The target is a 4Fe-4S binding protein from Clostridia, and the sequence here may be one domain of it. Proteins of this family use cysteines to hold iron-sulfur clusters, which commonly carry electrons.

Target: MAFLIDSDKCIGCGACAFVCLFDVPVPTDENKLKYIIDIKNCLGCGQCEDVCPNNAIFPAPGHKRIAKVFIDQDKCIGCSICARVCVTKAPQGKVREPFTIDQSKCIQCGLCAAKCKHEAIIVEYLD

The site combines short helical stretches, Ala15 to Val19 and Gln47 to Val51, with loops around Cys20 to Asp23, Val87 to Gln92 and Gln103 to Gln108. Phe18 stands at its center as a greasy landmark. Around it lie charged residues: Asp23 and Asp50 are negative, while Arg65, Lys89 and Lys105 are positive.

The binder is a small three-helix protein of 64 residues.

Starting binder: SRLRRLRRDLRYLIYYFRYHPSPKYSPKMRERVLINLDIVRELIKNGDLEFAERIIRKYKRAAQ

Structure prediction before any mutation:
């Protein structure tokens, strides 16, 4: 569930931090020569890897890019928060009923999983 | 007001990143920022103003 930065390849440009919604990549010191990802905070969306100009970013061992996001029908209470935060309108449903995610619209950004307080959103990763 | 300021800043940032070419921002960075700004629009609609403001401040610094 995390990405890492190869410090040997990192040029300190900050592109990864720039695109991360959760500001997970941080400079290693005030000189901003290198960036580092604290894997505890990373949701695994892979936006940083897509933008890295020097290909310094890779999935941690055993962690993979998000492949699929879906909702556990038994845990979902239908609060609709996922549908309200989603840019592509992938979650569909009615309040107080379990929501489902239209996989054709999901961009695998992870925002809905971060906002779901009932932990009903299941994230599957690429192999 | 806070809400009016956030909406104004959001409109400016969407325009800036859509139409302002810059060698600092690769096409992939620009595309991702525009997606993130659409997410910010939804955050504002849903009242999640603290999260929206944090993202806006980050991109506002970059758009100077």
């Amino acid at each position: 569930m995390a990405f890492l930065i190869d410090s040997d390849k990192c040029i300190g440009c900050g592109a990864c931090a720039f695109v991360c919604l959760f500001d997970v990549p941080v400079p290693t010191d005030e000189n901003k020569l290198k960036y580092i990802i604290d894997i505890k905070n990373c949701l695994g969306c892979g936006q940083c890897e897509d933008v890295c100009p020097n290909n310094a970013i890779f999935p941690a061992p055993g962690h993979k890019r998000i492949a699929k996001v879906f909702i556990d029908q038994d845990k979902c209470i239908g609060c609709s928060i996922c549908a309200r935060v989603c840019v592509t309108k992938a979650p569909q449903g009615k309040v107080r009923e379990p929501f489902t995610i239209d996989q054709s619209k999901c961009i695998q950004c992870g925002l809905c999983a971060a906002k779901c307080k009932h932990e009903a959103i299941i994230v599957e990763y690429l192999d | 007001s806070r809400l009016r300021r956030l909406r104004r800043d959001l409109r400016y940032l969407i325009y800036y990143f859509r139409y302002h070419p810059s060698p600092k921002y690769s096409p992939k960075m620009r595309e991702r920022v525009l997606i993130n700004l659409d997410i910010v629009r939804e955050l504002i609609k849903n009242g999640d103003l603290e999260f929206a403001e944090r993202i806006i401040r980050k991109y506002k610094r970059a758009a100077q």

Its Phe17, Tyr25, Met29, Val33, Lys58, Tyr59 and Ala62 all gather on the target's Phe18. Helix 2 runs on from there toward the loops near Val87, and helix 3 brings Phe51 to Leu21 and Phe22. Every structure here is a computer model, so every statement about binding is a prediction and not a measurement. Each design is compared with the baseline, meaning the best design so far, and replaces it only if it is predicted to do better.

Q: Is there any binding benefit from F51Y, a mutation at the start of the binder's helix 3?

A: No benefit, no harm: predicted binding is about level, and the baseline stays. Phe51 rests on the target's Leu21 and Phe22. Tyr51 instead hydrogen-bonds to the backbone of Leu21 and leans on Val87. Tyrosine keeps the aromatic ring and adds a hydroxyl, so one kind of contact probably makes up for the other.

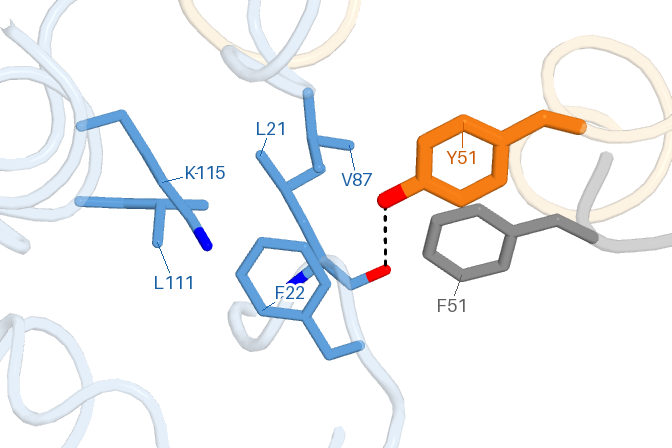
Close-up of F51Y, with the old side chain gray, the new one orange, and the target's Leu21, Phe22, Val87, Leu111 and Lys115 blue. Here and below, any dashes link polar atoms that lie close in one sampled model; the text counts only contacts that most of the models share.

Q: Now F51Y returns together with K58M, farther along helix 3. Relative to the baseline, is this a tighter or a looser binder?

A: Looser, and by a wide margin in the prediction, so the baseline holds. Lys58 hydrogen-bonds to the backbone of the target's Ala17, Phe18 and Cys20, and pairs its positive charge with Asp23. Methionine has no charge to offer Asp23, which may be why the model no longer finds a dependable placement for the binder. F51Y alone is about neutral, but the pair doesn't prove that K58M does all the damage.

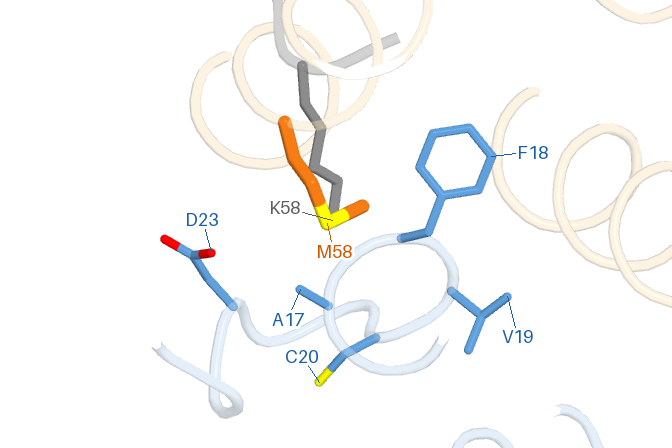
Close-up of K58M, with the target's Ala17, Phe18, Val19, Cys20 and Asp23.

Q: Would you expect N46M, near the end of helix 2, to help this binder engage the target?

A: No, it is predicted to hinder engagement, and the baseline is unchanged. Asn46 hydrogen-bonds to the backbone of the target's Arg84 and rests against that residue. Met46 gives this up and touches Val85, while the binder's Phe51 picks up Lys115. A likely reason is that a greasy side chain suits the surroundings of a charged arginine less well than a polar one.

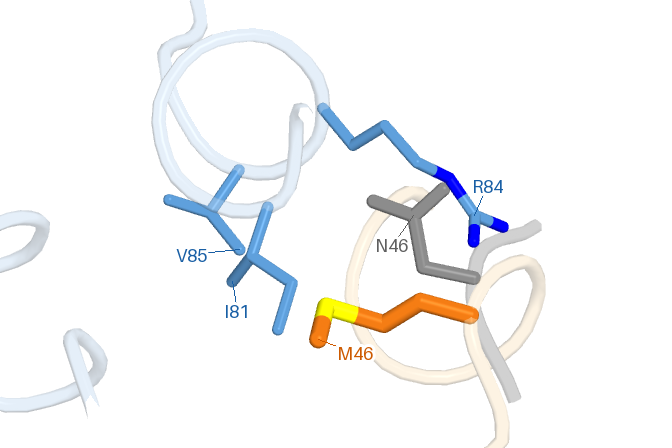
Close-up of N46M, with the target's Ile81, Arg84 and Val85.

Q: Is there any benefit from F17E on helix 1 combined with K58N on helix 3?

A: None. The pair is a severe liability in the prediction, and the baseline remains. Phe17 sits against the target's Phe18, and Lys58 reaches the nearby backbone and Asp23. The changed binder has no reliable modeled placement, so there are no new contacts to read. Glutamate puts a charge where a greasy ring met another, and asparagine lacks lysine's charge; either could hurt, and the design can't say which matters more.

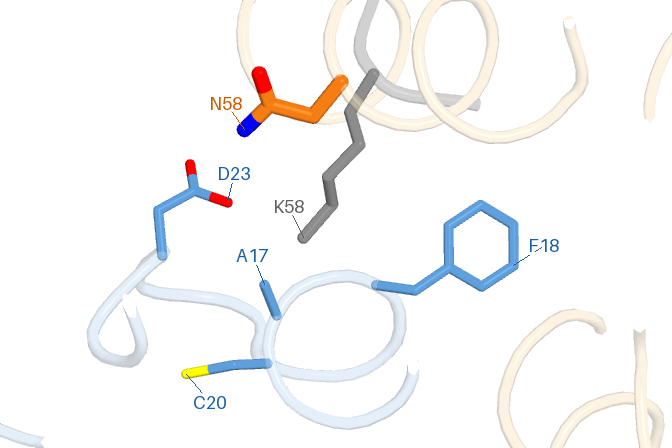
Close-up of K58N, the variant laid onto the earlier design's pose, with the target's Ala17, Phe18, Cys20 and Asp23.

Q: Take M29L, early in helix 2, with N46S near its end. Tighter or looser than the baseline?

A: Neither; predicted affinity roughly matches, and the baseline stays. Met29 touches the target's Ala15, Phe18 and Val51, while Leu29 touches Phe18, Val19 and Val51. Ser46 still rests on Arg84 but loses asparagine's hydrogen bond to the backbone there. Leucine is greasy like methionine, so a similar fit is plausible. Still, a small gain at one position could be hiding a small loss at the other.

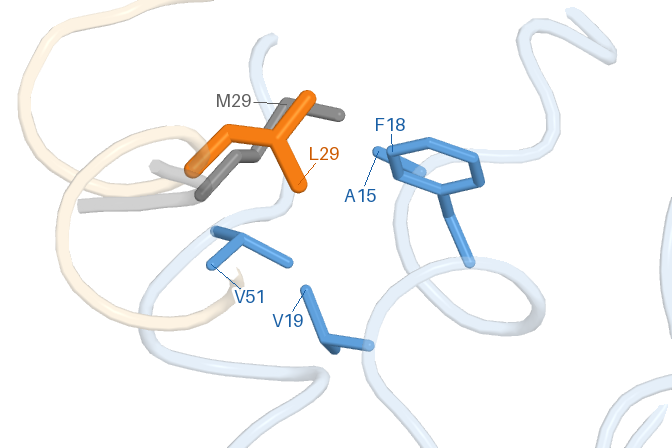
Close-up of M29L, with the target's Ala15, Phe18, Val19 and Val51.

Q: Would you expect V33Y, in the middle of helix 2, to help the binder engage?

A: No, it is expected to weaken binding, and the baseline is kept. Both Val33 and Tyr33 touch the target's Phe18, so the direct contact survives. The neighbors change, however: Tyr25 loses Phe18, and Met29 trades Phe18 and Val51 for Pro53. Arg32 gains a salt bridge with Asp50, yet that doesn't rescue the design. Tyrosine is much larger than valine, and it probably crowds the residues around it.

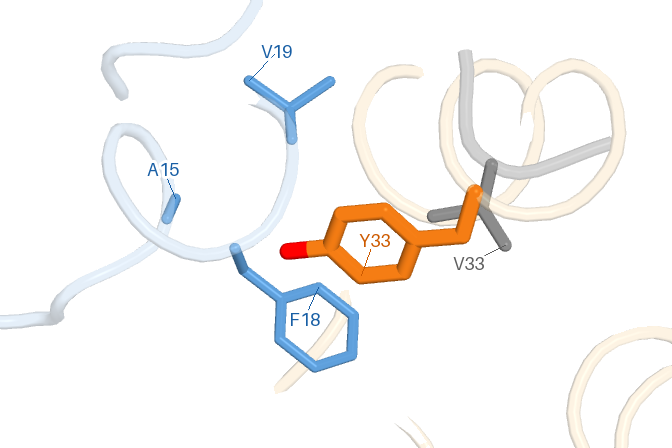
Close-up of V33Y, with the target's Ala15, Phe18 and Val19.

Q: Is there any benefit from I39N, farther along helix 2?

A: None; it is a predicted liability, and the baseline stands. Ile39 rests on the target's Val87, whereas Asn39 touches Thr88. Leu43 and Phe51 gain contacts with Lys89 and Val87, but Lys58 loses its hydrogen bond to the backbone of Phe18. Swapping a greasy side chain for a polar one likely gives up a good match with Val87.

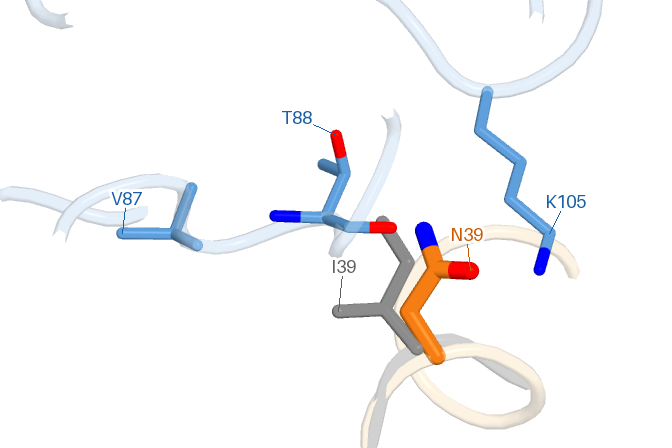
Close-up of I39N, the old binder laid onto the new pose, with the target's Val87, Thr88 and Lys105.

Q: K28N at the start of helix 2 is joined by K58L on helix 3. Is the result a tighter or a looser binder?

A: Looser, again by a large predicted margin, so the baseline does not move. Lys28 only grazes the target's Asp50 and Val51, while Lys58 holds the backbone near Phe18 and the charge of Asp23. The model gives no trustworthy placement for the changed binder. Leucine cannot answer Asp23's negative charge, which is a reasonable suspicion, though K28N also removes a positive charge near Asp50.

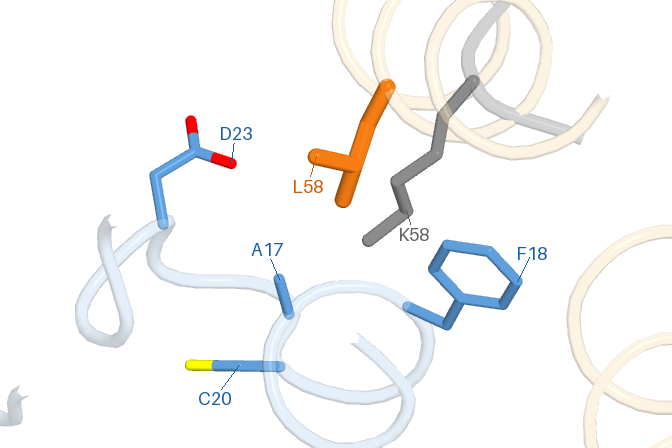
Close-up of K58L, with the target's Ala17, Phe18, Cys20 and Asp23.

Q: Would you expect E42W, toward the end of helix 2, to help this binder engage the target?

A: Yes, it is predicted to help, and the baseline now carries Trp42. Glu42 makes only slight contact with the target's Arg84 and Lys89. Trp42 lies against Lys89, Gln92 and Lys105, and its side chain hydrogen-bonds to the backbone of Thr88 and Lys89. The likely advantage is size: a large aromatic side chain can cover a stretch of loop that glutamate hardly uses.

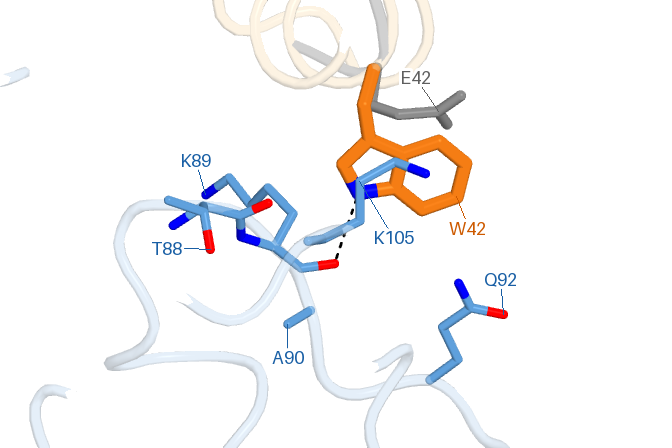
Close-up of E42W, the old binder laid onto the new pose, with the target's Thr88, Lys89, Ala90, Gln92 and Lys105.

Q: With Trp42 in place, is there any benefit from M29F, early in helix 2?

A: None; predicted binding is weaker, and the baseline with Trp42 stays. This one is puzzling, because Phe29 keeps all of methionine's contacts, with Ala15, Phe18 and Val51, and adds Val19. Elsewhere Tyr25 loses its touch on Phe18. The contacts don't really account for the drop; perhaps a rigid ring is harder to accommodate here than a flexible chain.

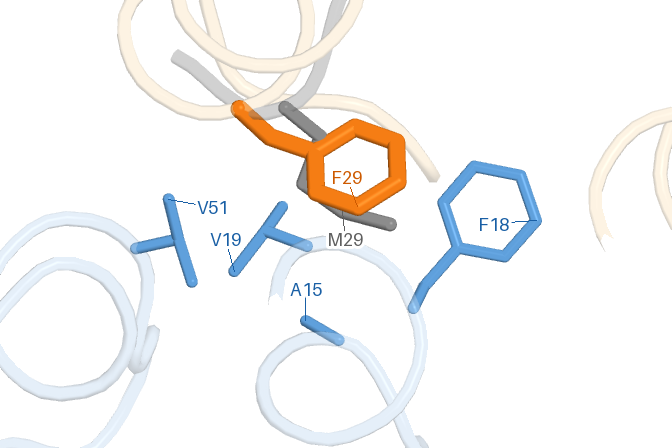
Close-up of M29F, with the target's Ala15, Phe18, Val19 and Val51.

Q: Next come N36S, at the middle of helix 2, and N46K, near its end. Tighter or looser?

A: Looser, with a large predicted loss, so the baseline is unchanged. Asn36 hydrogen-bonds to the backbone of the target's Val19 and rests on Leu21; Ser36 merely brushes Leu21 and Gln47. Asn46, which touches Lys89 in this baseline, becomes a lysine with no lasting contact. Serine is shorter than asparagine and may fall short of Val19, while Lys46 brings a positive charge toward a positive neighbor. The two effects are not separated.

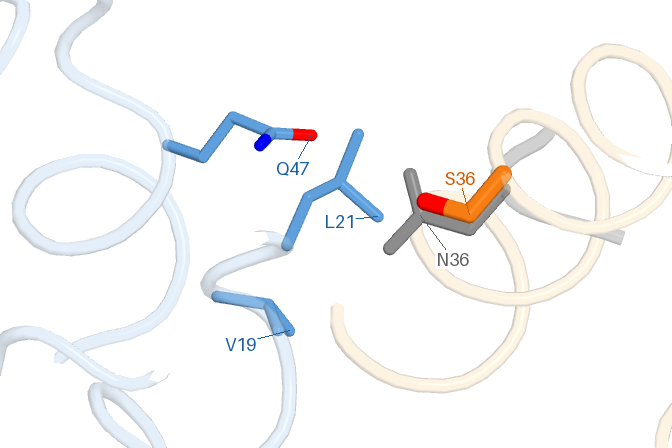
Close-up of N36S, with the target's Val19, Leu21 and Gln47.

Q: Would you expect R32K and I35K, close together on helix 2, to help the binder engage?

A: Yes, the pair is predicted to help, and both mutations join Trp42 in the baseline. Arg32 touches the target's Val19 and Gln47. Lys32 stays on Val19, hydrogen-bonds to Gln47 and forms a salt bridge with Asp50, despite sitting near the like charge of Arg65. Ile35 has no steady partner, but Lys35 hydrogen-bonds to the backbone of Cys106. New polar partners plausibly explain the gain, though how it divides between the two lysines is unknown.

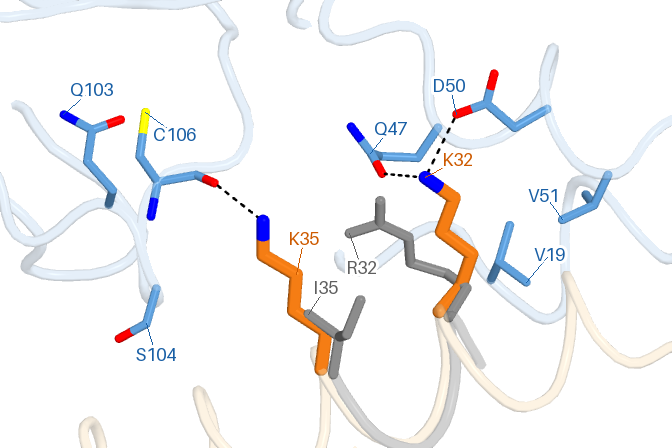
Close-up of R32K and I35K, with the target's Val19, Gln47, Asp50, Val51, Gln103, Ser104 and Cys106.

Q: The baseline has changed, so M29F deserves a second look. Does it bring any benefit now?

A: None; it is a heavy liability in the prediction, and the baseline stays. As before, Phe29 touches Ala15, Phe18, Val19 and Val51 on the target, so nothing is lost at the position itself. Phe51 does shift, leaving Phe22 for Val87. The contact picture still doesn't explain the size of the loss, but a poor fit for the rigid ring remains a fair guess.

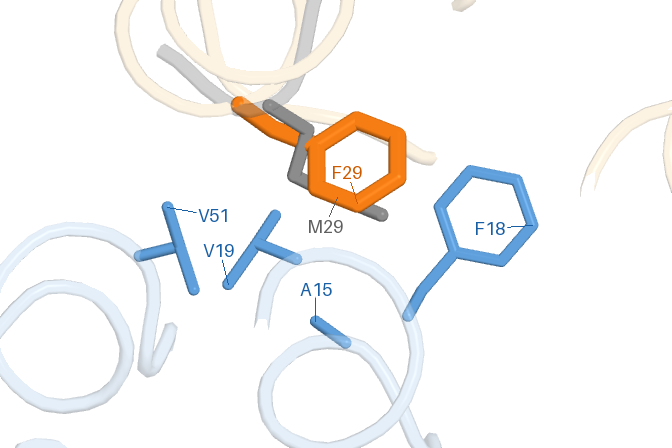
Close-up of M29F, with the target's Ala15, Phe18, Val19 and Val51.

Q: Y59F and A62S sit near each other toward the end of helix 3. Is this pair tighter or looser than the baseline?

A: Looser, far looser by prediction, and the baseline is kept. Tyr59 rests on the target's Phe18 and hydrogen-bonds to its backbone. Phe59 keeps the first contact and loses the second, since phenylalanine has no hydroxyl. Ser62 touches Phe18 just as Ala62 does. The missing hydrogen bond is the obvious suspect, but this design alone can't clear the serine.

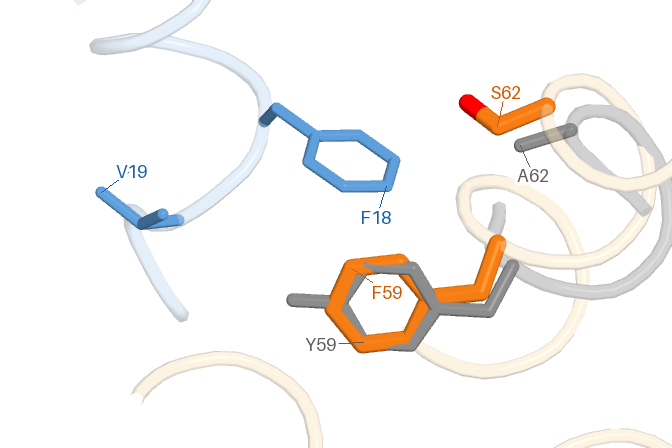
Close-up of Y59F and A62S, with the target's Phe18 and Val19.

Q: Would you expect W42Q, which replaces the tryptophan on helix 2, to help engagement?

A: No, it is predicted to hinder it, and Trp42 stays in the baseline. Trp42 hydrogen-bonds to the backbone of the target's Lys89 and covers Lys89, Gln92 and Lys105. Gln42 keeps only Lys105. Glutamine is polar but much smaller, so it probably can't cover the same surface.

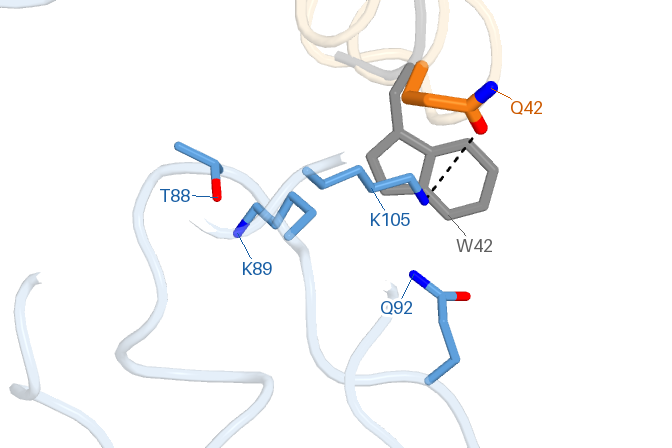
Close-up of W42Q, with the target's Thr88, Lys89, Gln92 and Lys105.

Q: Is there any benefit from N36Q on helix 2 together with D48N in the loop that follows?

A: None; the pair is a serious predicted liability, and the baseline holds. Yet Gln36 keeps asparagine's hydrogen bond to the backbone of Val19 and its contact with Leu21. Asn48 even sits more firmly on Lys89 than Asp48 does. The contacts leave this loss unexplained. Removing aspartate's negative charge near a lysine may contribute, but the longer side chain at 36 could matter as well.

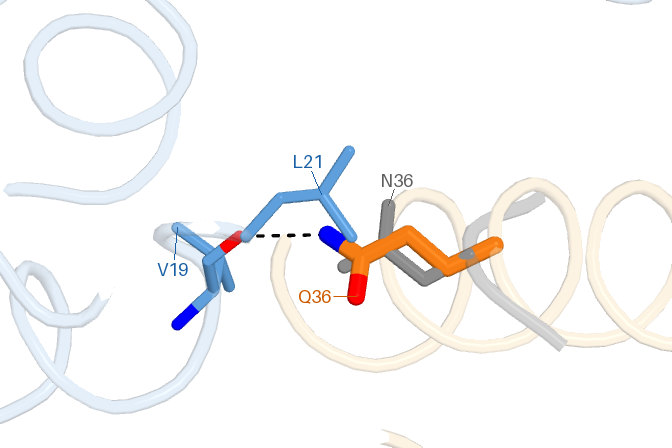
Close-up of N36Q, with the target's Val19 and Leu21.

Q: I39M and W42H fall on neighboring turns of helix 2. Is the result tighter or looser?

A: Looser, with a large predicted drop, so the baseline remains. Ile39 touches the target's Thr88 and Lys105 here, and Met39 touches Leu21 and Thr88. His42 keeps Lys105 but loses Lys89 and Gln92, and Lys58 loses its hydrogen bond to the backbone of Phe18. Histidine's ring is smaller than tryptophan's, which likely costs coverage; what I39M adds or subtracts stays open.

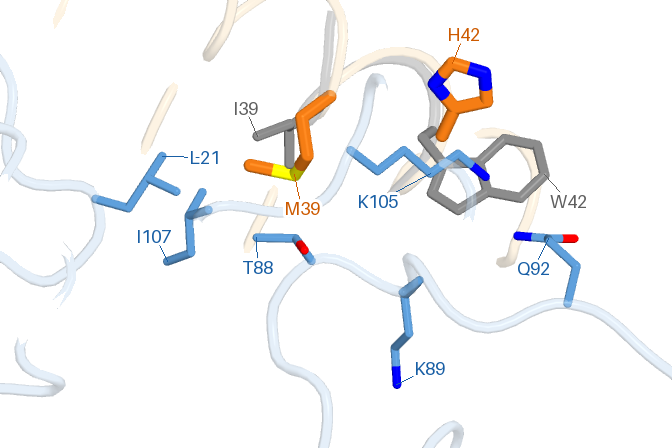
Close-up of I39M and W42H, with the target's Leu21, Thr88, Lys89, Gln92, Lys105 and Ile107.

Q: Finally, Y59F on its own, on helix 3. Would you expect it to help the binder engage?

A: No, it is expected to hinder engagement severely, and the baseline stands. Phe59 still rests on the target's Phe18, but the hydrogen bond to that residue's backbone is gone. Only the hydroxyl has been removed, so its loss is the likeliest cause. It also shows that Y59F is enough for a large predicted loss without any change at position 62.

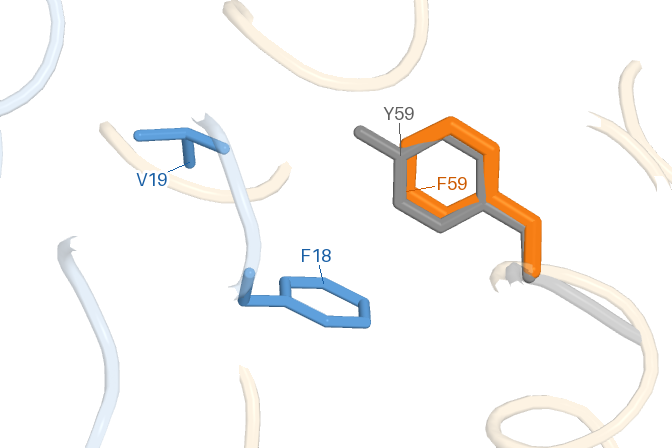
Close-up of Y59F, with the target's Phe18 and Val19.

The best design overall is therefore the starting binder with E42W, R32K and I35K, and it is predicted to bind far better than the start.

Best design: SRLRRLRRDLRYLIYYFRYHPSPKYSPKMREKVLKNLDIVRWLIKNGDLEFAERIIRKYKRAAQ

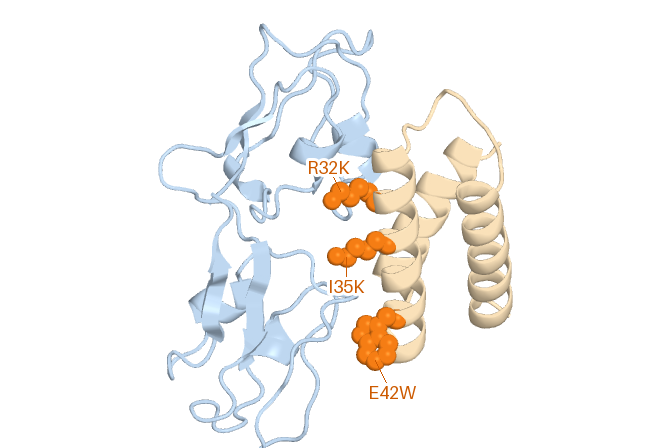
The whole final complex, with the target pale blue, the binder pale orange, and the side chains that differ from the start shown as orange spheres.

So what does this target want from a binder? The predictions favor a greasy cluster over the target's Phe18, finished with precise polar contacts. On the binder, position 29 favors a flexible greasy side chain: methionine serves well, leucine looks tolerable in a paired test, and phenylalanine loses both times. Position 33 favors a small one such as valine over tyrosine. Position 51 accepts phenylalanine or tyrosine about equally.

Position 59 wants tyrosine, with its ring on Phe18 and its hydroxyl available for the backbone, and phenylalanine is best avoided. Position 58 appears to want lysine, facing Asp23; methionine, asparagine and leucine all accompany large predicted losses, though always beside another mutation. Phe17 also looks worth keeping, but its only test is shared with position 58.

Along helix 2, the predictions favor lysines at 32 and 35 as a pair, near Asp50 and Cys106. Asparagine at 36 is the safe choice, although both alternatives are tested only in company. Position 39 prefers greasy isoleucine to asparagine, with methionine unresolved. Position 42 rewards a broad tryptophan over Lys89, Gln92 and Lys105, and smaller replacements fare worse. At 46, a small polar side chain seems safer than methionine. Above all, keeping a contact is no guarantee: several designs here hold on to theirs and are still predicted to bind worse.